# Editing a nanobody against a DinB-like protein

The target was a bacterial DinB-like domain-containing protein.

Target sequence: MSERQAFLSAWERETATTLKVLRAYPGAKEAMKPHDTCRSAKELAWTFAVEGVAGAAAVQGEFKFPPPNMPKMPENWQGTLGEVERAFKKMADEVRKVDDRQLSTTIKFYTAPKQLGDVRRQDFLWLMLNDMIHHRGQFSVYLRMAGGKVPSIYGPSKDEP

Starting nanobody, numbered sequentially along the chain: QVKLQQSGGGLVQPGGSLRLSCAASESISAAIDVGWYRQAPGNQRELVATIEMFFFPRYADSVKGRFTISRDNAKNTVYLQMNNLEPGDTAVYYCNLEMMFMFSGREAYWGQGTQVTVSS

The predicted pose of the binder on its target:
Amino acid sequence: MSERQAFLSAWERETATTLKVLRAYPGAKEAMKPHDTCRSAKELAWTFAVEGVAGAAAVQGEFKFPPPNMPKMPENWQGTLGEVERAFKKMADEVRKVDDRQLSTTIKFYTAPKQLGDVRRQDFLWLMLNDMIHHRGQFSVYLRMAGGKVPSIYGPSKDEP
Amino acid sequence: QVKLQQSGGGLVQPGGSLRLSCAASESISAAIDVGWYRQAPGNQRELVATIEMFFFPRYADSVKGRFTISRDNAKNTVYLQMNNLEPGDTAVYYCNLEMMFMFSGREAYWGQGTQVTVSS
Repeated sequence: MSERQAFLSAWERETATTLKVLRAYPGAKEAMKPHDTCRSAKELAWTFAVEGVAGAAAVQGEFKFPPPNMPKMPENWQGTLGEVERAFKKMADEVRKVDDRQLSTTIKFYTAPKQLGDVRRQDFLWLMLNDMIHHRGQFSVYLRMAGGKVPSIYGPSKDEP
Repeated sequence: QVKLQQSGGGLVQPGGSLRLSCAASESISAAIDVGWYRQAPGNQRELVATIEMFFFPRYADSVKGRFTISRDNAKNTVYLQMNNLEPGDTAVYYCNLEMMFMFSGREAYWGQGTQVTVSS
């Protein structure tokens, strides 16, 4: 299995899981925050769309950070879910169009404060996947606080034994 | 290490205006989120304004229409324009940046704080 194929398999599996968690969230509580300094549930969910858009741009090789032409965050929960679904699919579709040689070419990205380095497009894609999994973990806490049931992610949860 | 230097606070009468500045020691192009928070004595720090995911300004309900956040990537600076100030706006204001780095992921940086006092 090539690195591209391994990434695509992981991306499709993990985004399906993320959508499962997002769809379990009660949309009436889109504005809920665990603390005044935290993002709302809708704002945290929006990070998934940004991750997909940024990754798709990196695959295309015209990546600029921040991503150009990022759509506006929708006014409501259902619109936000729709944009997340579109961004996740767009990322997968772009990865299908390229090969491992194209993903081995580099973009410039920060590796530390004041340190702009050459980063493979494939490495940036792994960063977006890792960032998505991290945010999904945070969102599962929001879901539990909002009175929703946390789905099984990597095995049984308290809510899905 | 990213350092944030704040300026522009002070004492102002109700209805007055102030502009807060937050200058970063390096490029803020990788700052996914930038924001302003405030803390009055005895209270928790609360969100005032952010530019989230690079582009999307968001404001606390208490400041909507009166405050404007902006970022100038060329000057590595974040601003908060505060108009029609009220005594309830009295607080220490903190700027915040959330930076994305390839190997450490997301890192948050805070300014030193700037006192804003609106006399009543």

Nothing was tested at the bench: all structures and effects on binding were computed.

## F to L at position 56, F to Y at position 101

Once these edits were introduced, the binder's predicted grip was neither clearly tighter nor weaker. In CDR2, F56 had grazed target M73, whereas L56 packed against target W46. In CDR3, both rings at position 101 lay along target Y110 through P113, so the added hydroxyl seemed to matter little. The starting design was kept.

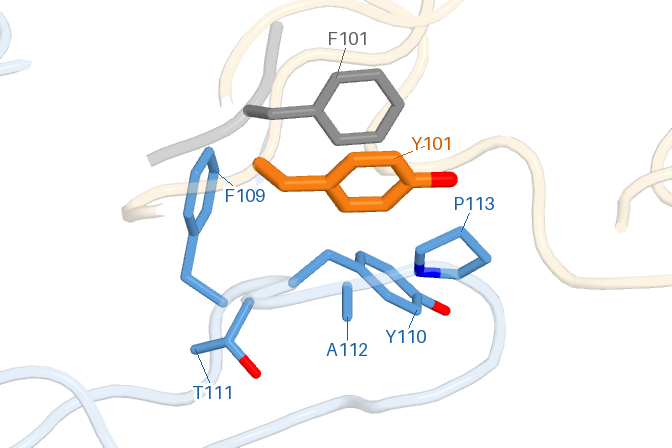
F to Y at binder position 101 beside target F109 through P113, with the old side chain gray, the new one orange and target residues blue. Dashes in these pictures mark polar contacts in a single prediction; only those that persist from model to model count as bonds in the text.

## A to N at position 30, M to I at position 102

This pair gave a better predicted binder. In CDR1, N30 kept alanine's contact with target Y110 and also reached F65. In CDR3, I102 filled the same largely hydrophobic site as methionine (target F109, T111, V119, D123, F124 and L127) and retained the backbone hydrogen bond to target Y110. Branched isoleucine may have lost less freedom on binding, though either edit could explain the gain. Both were carried forward.

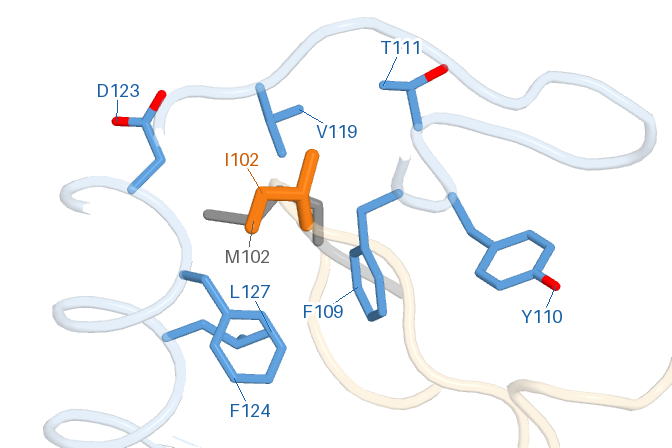
M to I at position 102 among target F109, T111, V119, F124 and L127.

## N to Q at position 30, Y to N at position 109

Had these edits gone ahead, the best design so far would have remained by far the better predicted binder. Binder N30 had packed against target F65 and Y110, while binder Y109 in CDR3 had only brushed target P113. The variant could not be placed reliably, so its contacts offered no explanation. It was dropped.

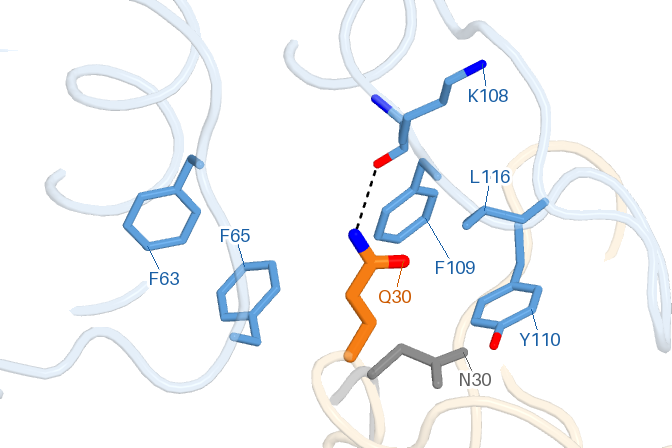
N to Q at position 30 near target F65, F109 and Y110.

## M to L at position 53, F to W at position 54

With these CDR2 edits, the binder was expected to bind about as tightly. L53 kept methionine's contacts with target T47 and V50 and added W46. W54 stayed against target F65 and P66 but traded M70 for P67. This nonpolar surface apparently accepted more than one set of hydrophobic shapes. Neither edit was kept.

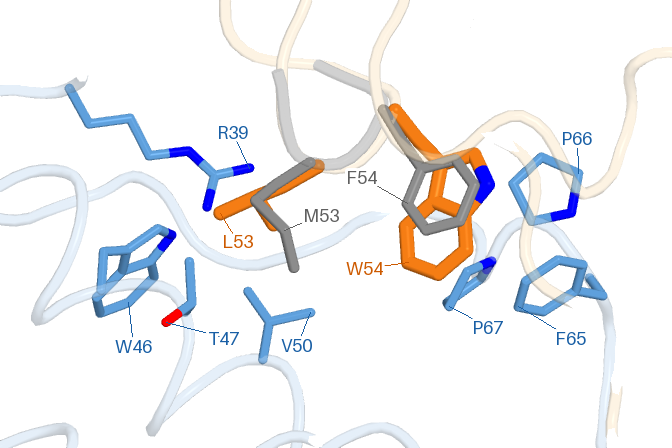
M to L at position 53 and F to W at position 54 near target W46, T47, V50 and F65 through P67.

## S to E at position 29, D to T at position 33

In simulations, this CDR1 variant was predicted to bind about as favorably as the best design so far. S29 had skimmed target F65, P66 and Y110, and E29 made a hydrogen bond to Y110. T33, being uncharged, lost aspartate's salt bridge to target R39. The changes may have cancelled, or both may have been minor. The variant was set aside.

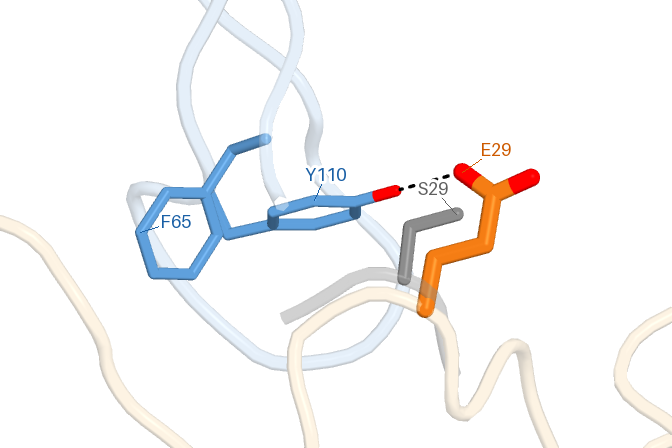
S to E at position 29 beside target F65 and Y110.

## F to Y at position 101, I to F at position 102

Once these CDR3 edits were made, the binder became weaker in the predictions. Y101 again preserved phenylalanine's contacts. F102 kept the backbone hydrogen bond but lost target F124, and binder M100 lost target L127. Since Y101 had been tolerated earlier, a poorly fitting ring at 102 was the likelier cause. Both edits were discarded.

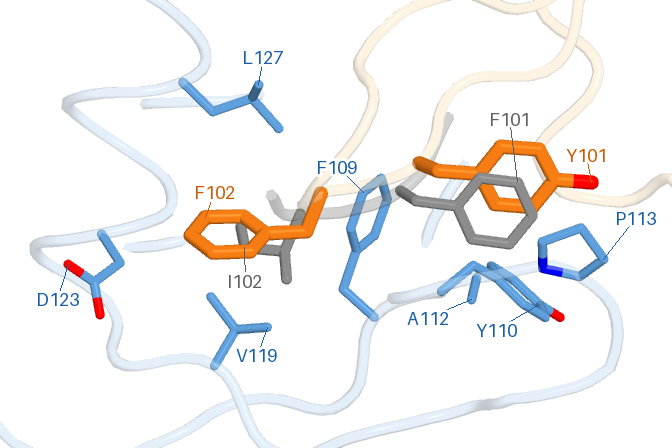
F to Y at position 101 and I to F at position 102 against target F109, Y110, P113, V119 and L127.

## I to Q at position 32, F to L at position 103

These two edits made a far worse predicted binder. I32 in CDR1 had packed against target F65, while polar Q32 left that ring and only grazed target D131. Position 103 in CDR3 went from no stable contact to brushing target T111, and binder I102 lost target F124. Lost hydrophobic packing plausibly contributed, and the variant was dropped.

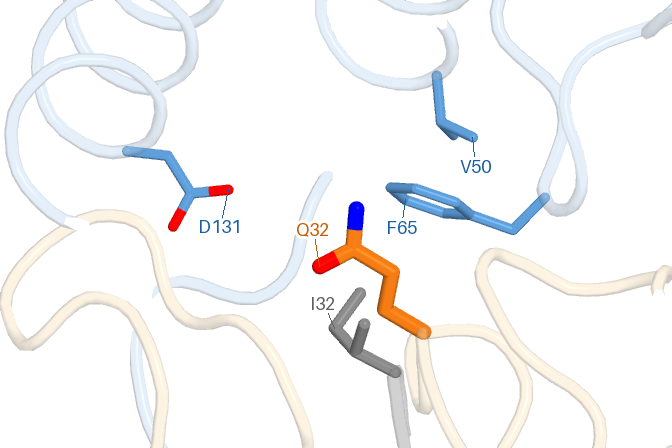
I to Q at position 32 near target V50, F65 and D131.

## R to M at position 58, M to K at position 100

Had this pair been adopted, predicted binding would have fallen far below that of the best design so far. R58 in CDR2 had hydrogen-bonded to the backbone of target T37 and C38, which a methionine side chain could not replicate. M100 in CDR3 had packed against target F109 and L127, an unfriendly setting for lysine's charge. Either could have been costly, but no trustworthy binding mode emerged to tell them apart. Neither was kept.

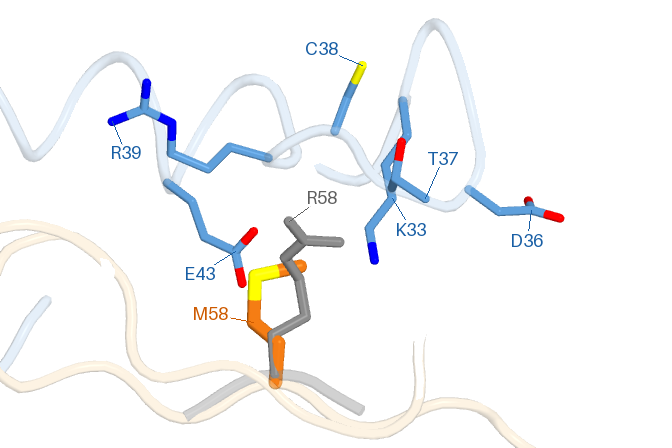
R to M at position 58 beside target K33, D36 through R39 and E43.

## I to F at position 32, F to R at position 101

With these edits, the binder was expected to bind much less tightly. Binder I32 had rested on target F65, and binder F101 along target Y110 through P113. The variant's placement was uncertain. A ring at 32 may have fitted badly, or charged, flexible arginine may have been a poor substitute for the flat face at 101. The variant was rejected.

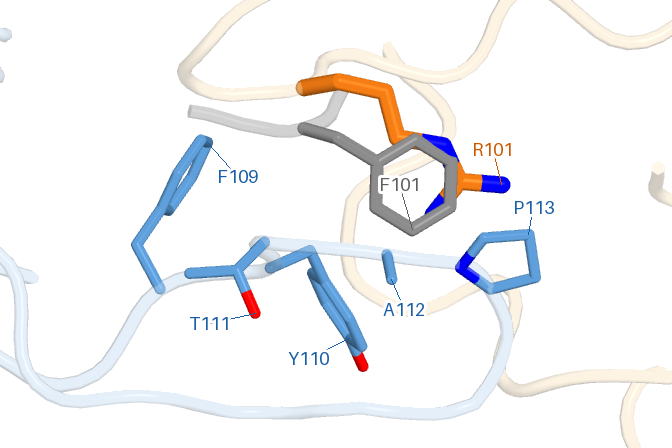
F to R at position 101 beside target F109 through P113.

## S to L at position 29, F to M at position 55

In simulations, this variant was predicted to bind more favorably than the best design so far. The contacts did not explain why. L29 in CDR1, like serine, only skimmed target F65, P66 and Y110. In CDR2, F55 had packed against target P66 and M70, whereas M55 merely brushed M70 and P71. Both edits were carried forward.

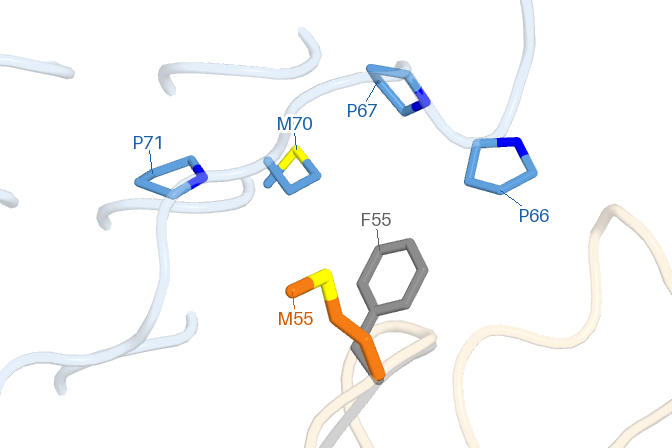
F to M at position 55 near target P66, P67, M70 and P71.

## E to A at position 26, I to H at position 102

Once these edits were introduced, the binder became much weaker in the model. In CDR1, A26 still touched target K114 but lost glutamate's hydrogen bond to that residue's backbone and its packing on P113. H102 kept its backbone hydrogen bond but lost target F124 and L127, suggesting that a polar ring suited this greasy site poorly. Both edits were discarded.

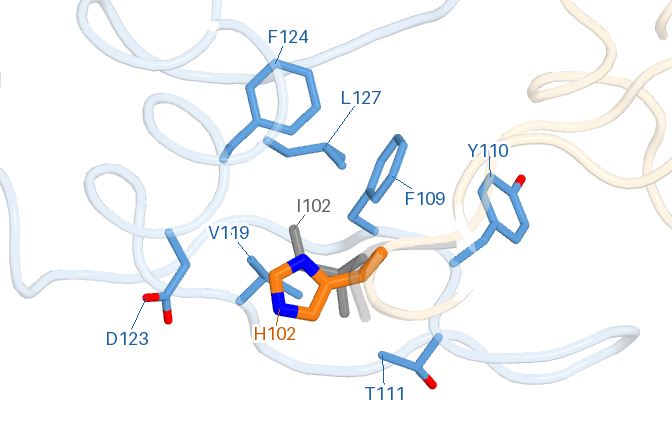
I to H at position 102 among target F109, T111, V119, F124 and L127.

## S to V at position 27, I to Y at position 32

This CDR1 pair yielded a far worse predicted binder, with no dependable pose. S27 had only grazed target Y110, while I32 had packed against target F65. Glutamine, phenylalanine and tyrosine at 32 had each appeared in a much poorer variant, hinting that a compact aliphatic side chain mattered, although each came with a second edit. The variant was dropped.

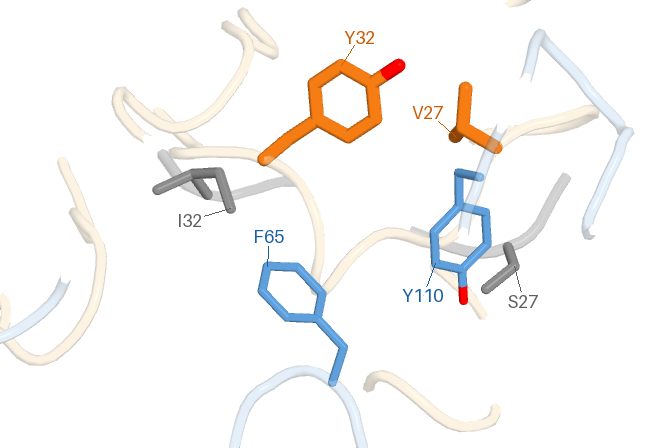
S to V at position 27 and I to Y at position 32, overlaid on the earlier design's pose near target F65 and Y110.

## M to Y at position 53, I to W at position 102

Had these edits gone ahead, the best design so far would have stayed the better predicted binder. Y53 kept methionine's packing on target T47 and V50 and added a hydrogen bond to H135. W102 lost target T111, while binder M100 lost target L127 and binder I32 lost target F65. The bulkier rings may have disturbed more packing than the new bond repaid. Neither was kept.

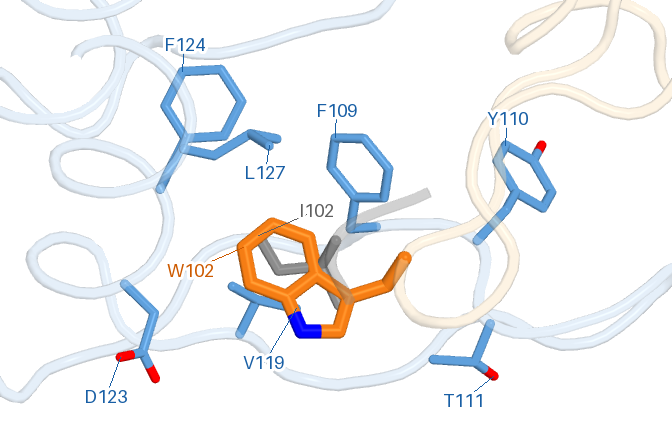
I to W at position 102 among target F109, T111, V119, F124 and L127.

## M to L at position 53, S to R at position 104

With these edits, the binder was expected to bind more tightly. Its pose shifted: position 53 left target T47 and V50 for F65 and P66, while binder F54 gave up F65 and gained V50, P67 and M70. In CDR3, R104 packed against target A112, where serine had made no lasting contact. Like-charge approaches of binder E52 to target E43 and binder R58 to target K33 also vanished. Leucine at 53 had brought no clear gain in an earlier pairing, so the benefit may have depended on R104 or the new seating. Both edits were carried forward.

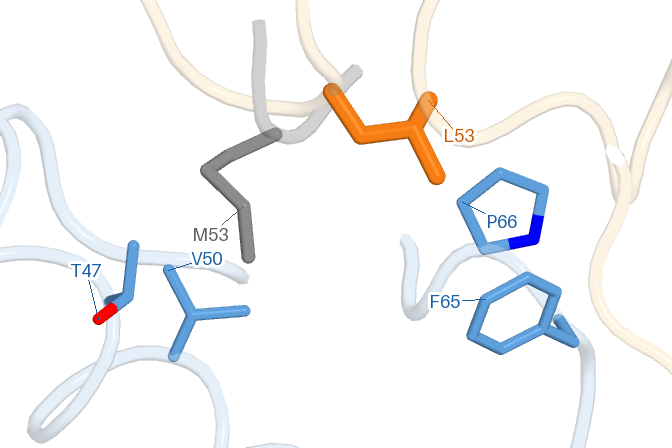
M to L at position 53 near target T47, V50, F65 and P66.

## S to G at position 27, N to I at position 30

In simulations, this CDR1 variant was predicted to bind far less favorably than the best design so far. Position 27 swapped a faint touch on target Y110 for one on K114. I30 kept asparagine's contact with target Y110 and added F65 and P66, but binder E26, L29 and M100 lost target P113, P66 and F109, respectively. Local packing may have come at the neighbors' expense, or glycine may have loosened the loop. The variant was rejected.

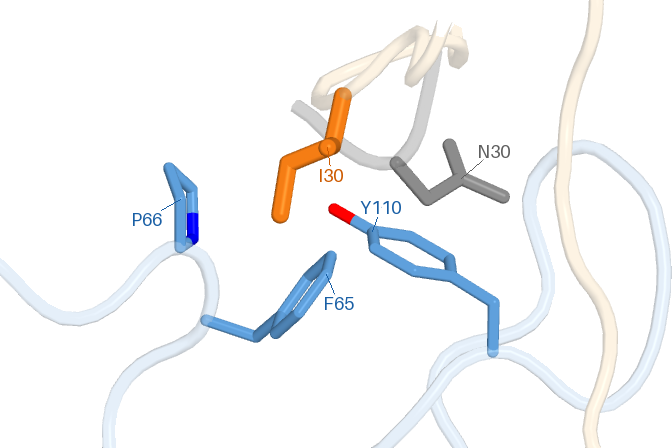
N to I at position 30 beside target F65, P66 and Y110.

## E to P at position 26, E to R at position 52

Once these edits were made, predicted binding became much weaker. P26 lost target P113 and the hydrogen bond to the K114 backbone. In CDR2, E52 had formed a salt bridge with target R39. R52 instead paired with target E43 and hydrogen-bonded to the backbone of D36 through C38, but lay near positively charged K33. The pose shifted, and binder L53 left target F65 and P66. The new polar bonds apparently did not offset these changes or proline's constraint on CDR1. Both edits were discarded.

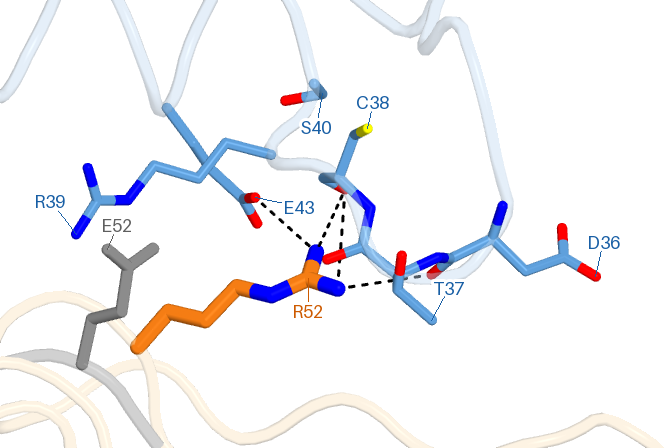
E to R at position 52 beside target D36 through S40 and E43.

## E to W at position 26, F to Y at position 101

This pair produced no clear change in predicted binding. W26 lost the hydrogen bond to the backbone of target K114 but, unlike alanine and proline, kept packing on both P113 and K114. Reach may therefore have mattered more than charge here. Y101 once more matched phenylalanine's contacts. The variant was set aside.

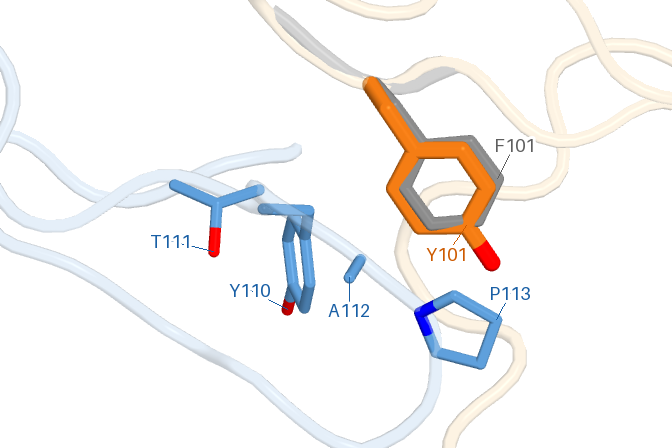
F to Y at position 101 along target Y110 through P113.

## I to L at position 102, F to T at position 103

Had these CDR3 edits been adopted, the best design so far would have been much the stronger predicted binder. L102 kept the backbone hydrogen bond but lost target T111 and F124. T103 exchanged phenylalanine's packing on target D123 for a hydrogen bond to the T111 backbone. The pose shifted, bringing binder E52 near the like-charged target E43. Leucine's different branching may have mattered, as may the missing ring at 103. Neither edit was kept.

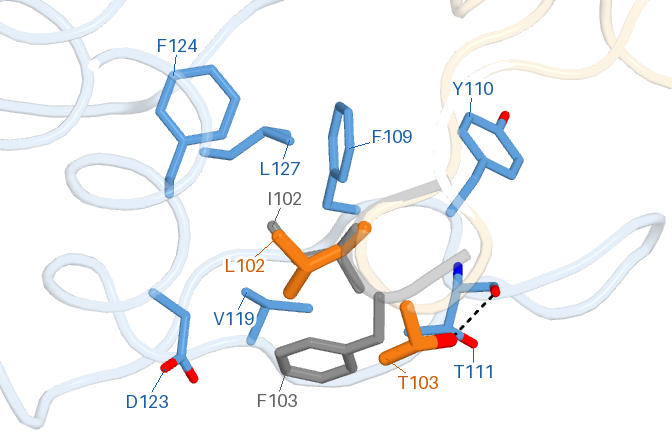
I to L at position 102 and F to T at position 103 among target F109, T111, D123, F124 and L127.

## The resulting design

The best design overall carried S to L at position 29, A to N at 30, M to L at 53, F to M at 55, M to I at 102 and S to R at 104. It was predicted to bind far better than the starting nanobody, with moderate confidence in the modelled interface.

Final sequence: QVKLQQSGGGLVQPGGSLRLSCAASESILNAIDVGWYRQAPGNQRELVATIELFMFPRYADSVKGRFTISRDNAKNTVYLQMNNLEPGDTAVYYCNLEMMFIFRGREAYWGQGTQVTVSS

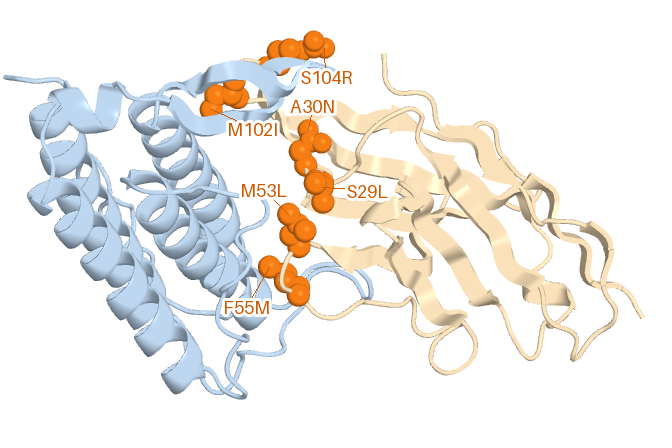
The whole final complex, with the target pale blue, the binder pale orange and side chains that differ from the start as orange spheres.

## What this target wants from a binder

The predictions favored a hydrophobic CDR3 laid along the target strand from F109 to A112. Binder M100 covered target F109 and L127, and position 101 accepted phenylalanine or tyrosine. Position 102 paired its backbone with target Y110 and fared best as isoleucine. Variants with phenylalanine, histidine, tryptophan or leucine there all lost some packing and were predicted to bind worse.

The predictions also favored nonpolar side chains around target F65 and P66, supplied by binder L29, I32, L53 and F54, with M55 ending up against target E43 and W46. Asparagine was the preferred residue at binder position 30, and position 26 seemed to need enough reach to cover target P113 and K114. Among the polar contacts, binder E52 paired with target R39, binder R106 with target D131, and binder R58 with the target T37 backbone.

Because edits came in pairs, these preferences remained inferences. The predictions argued against positive charge at binder positions 100 and 101, rings or glutamine at 32, and new hydrogen bonds gained at the cost of established packing.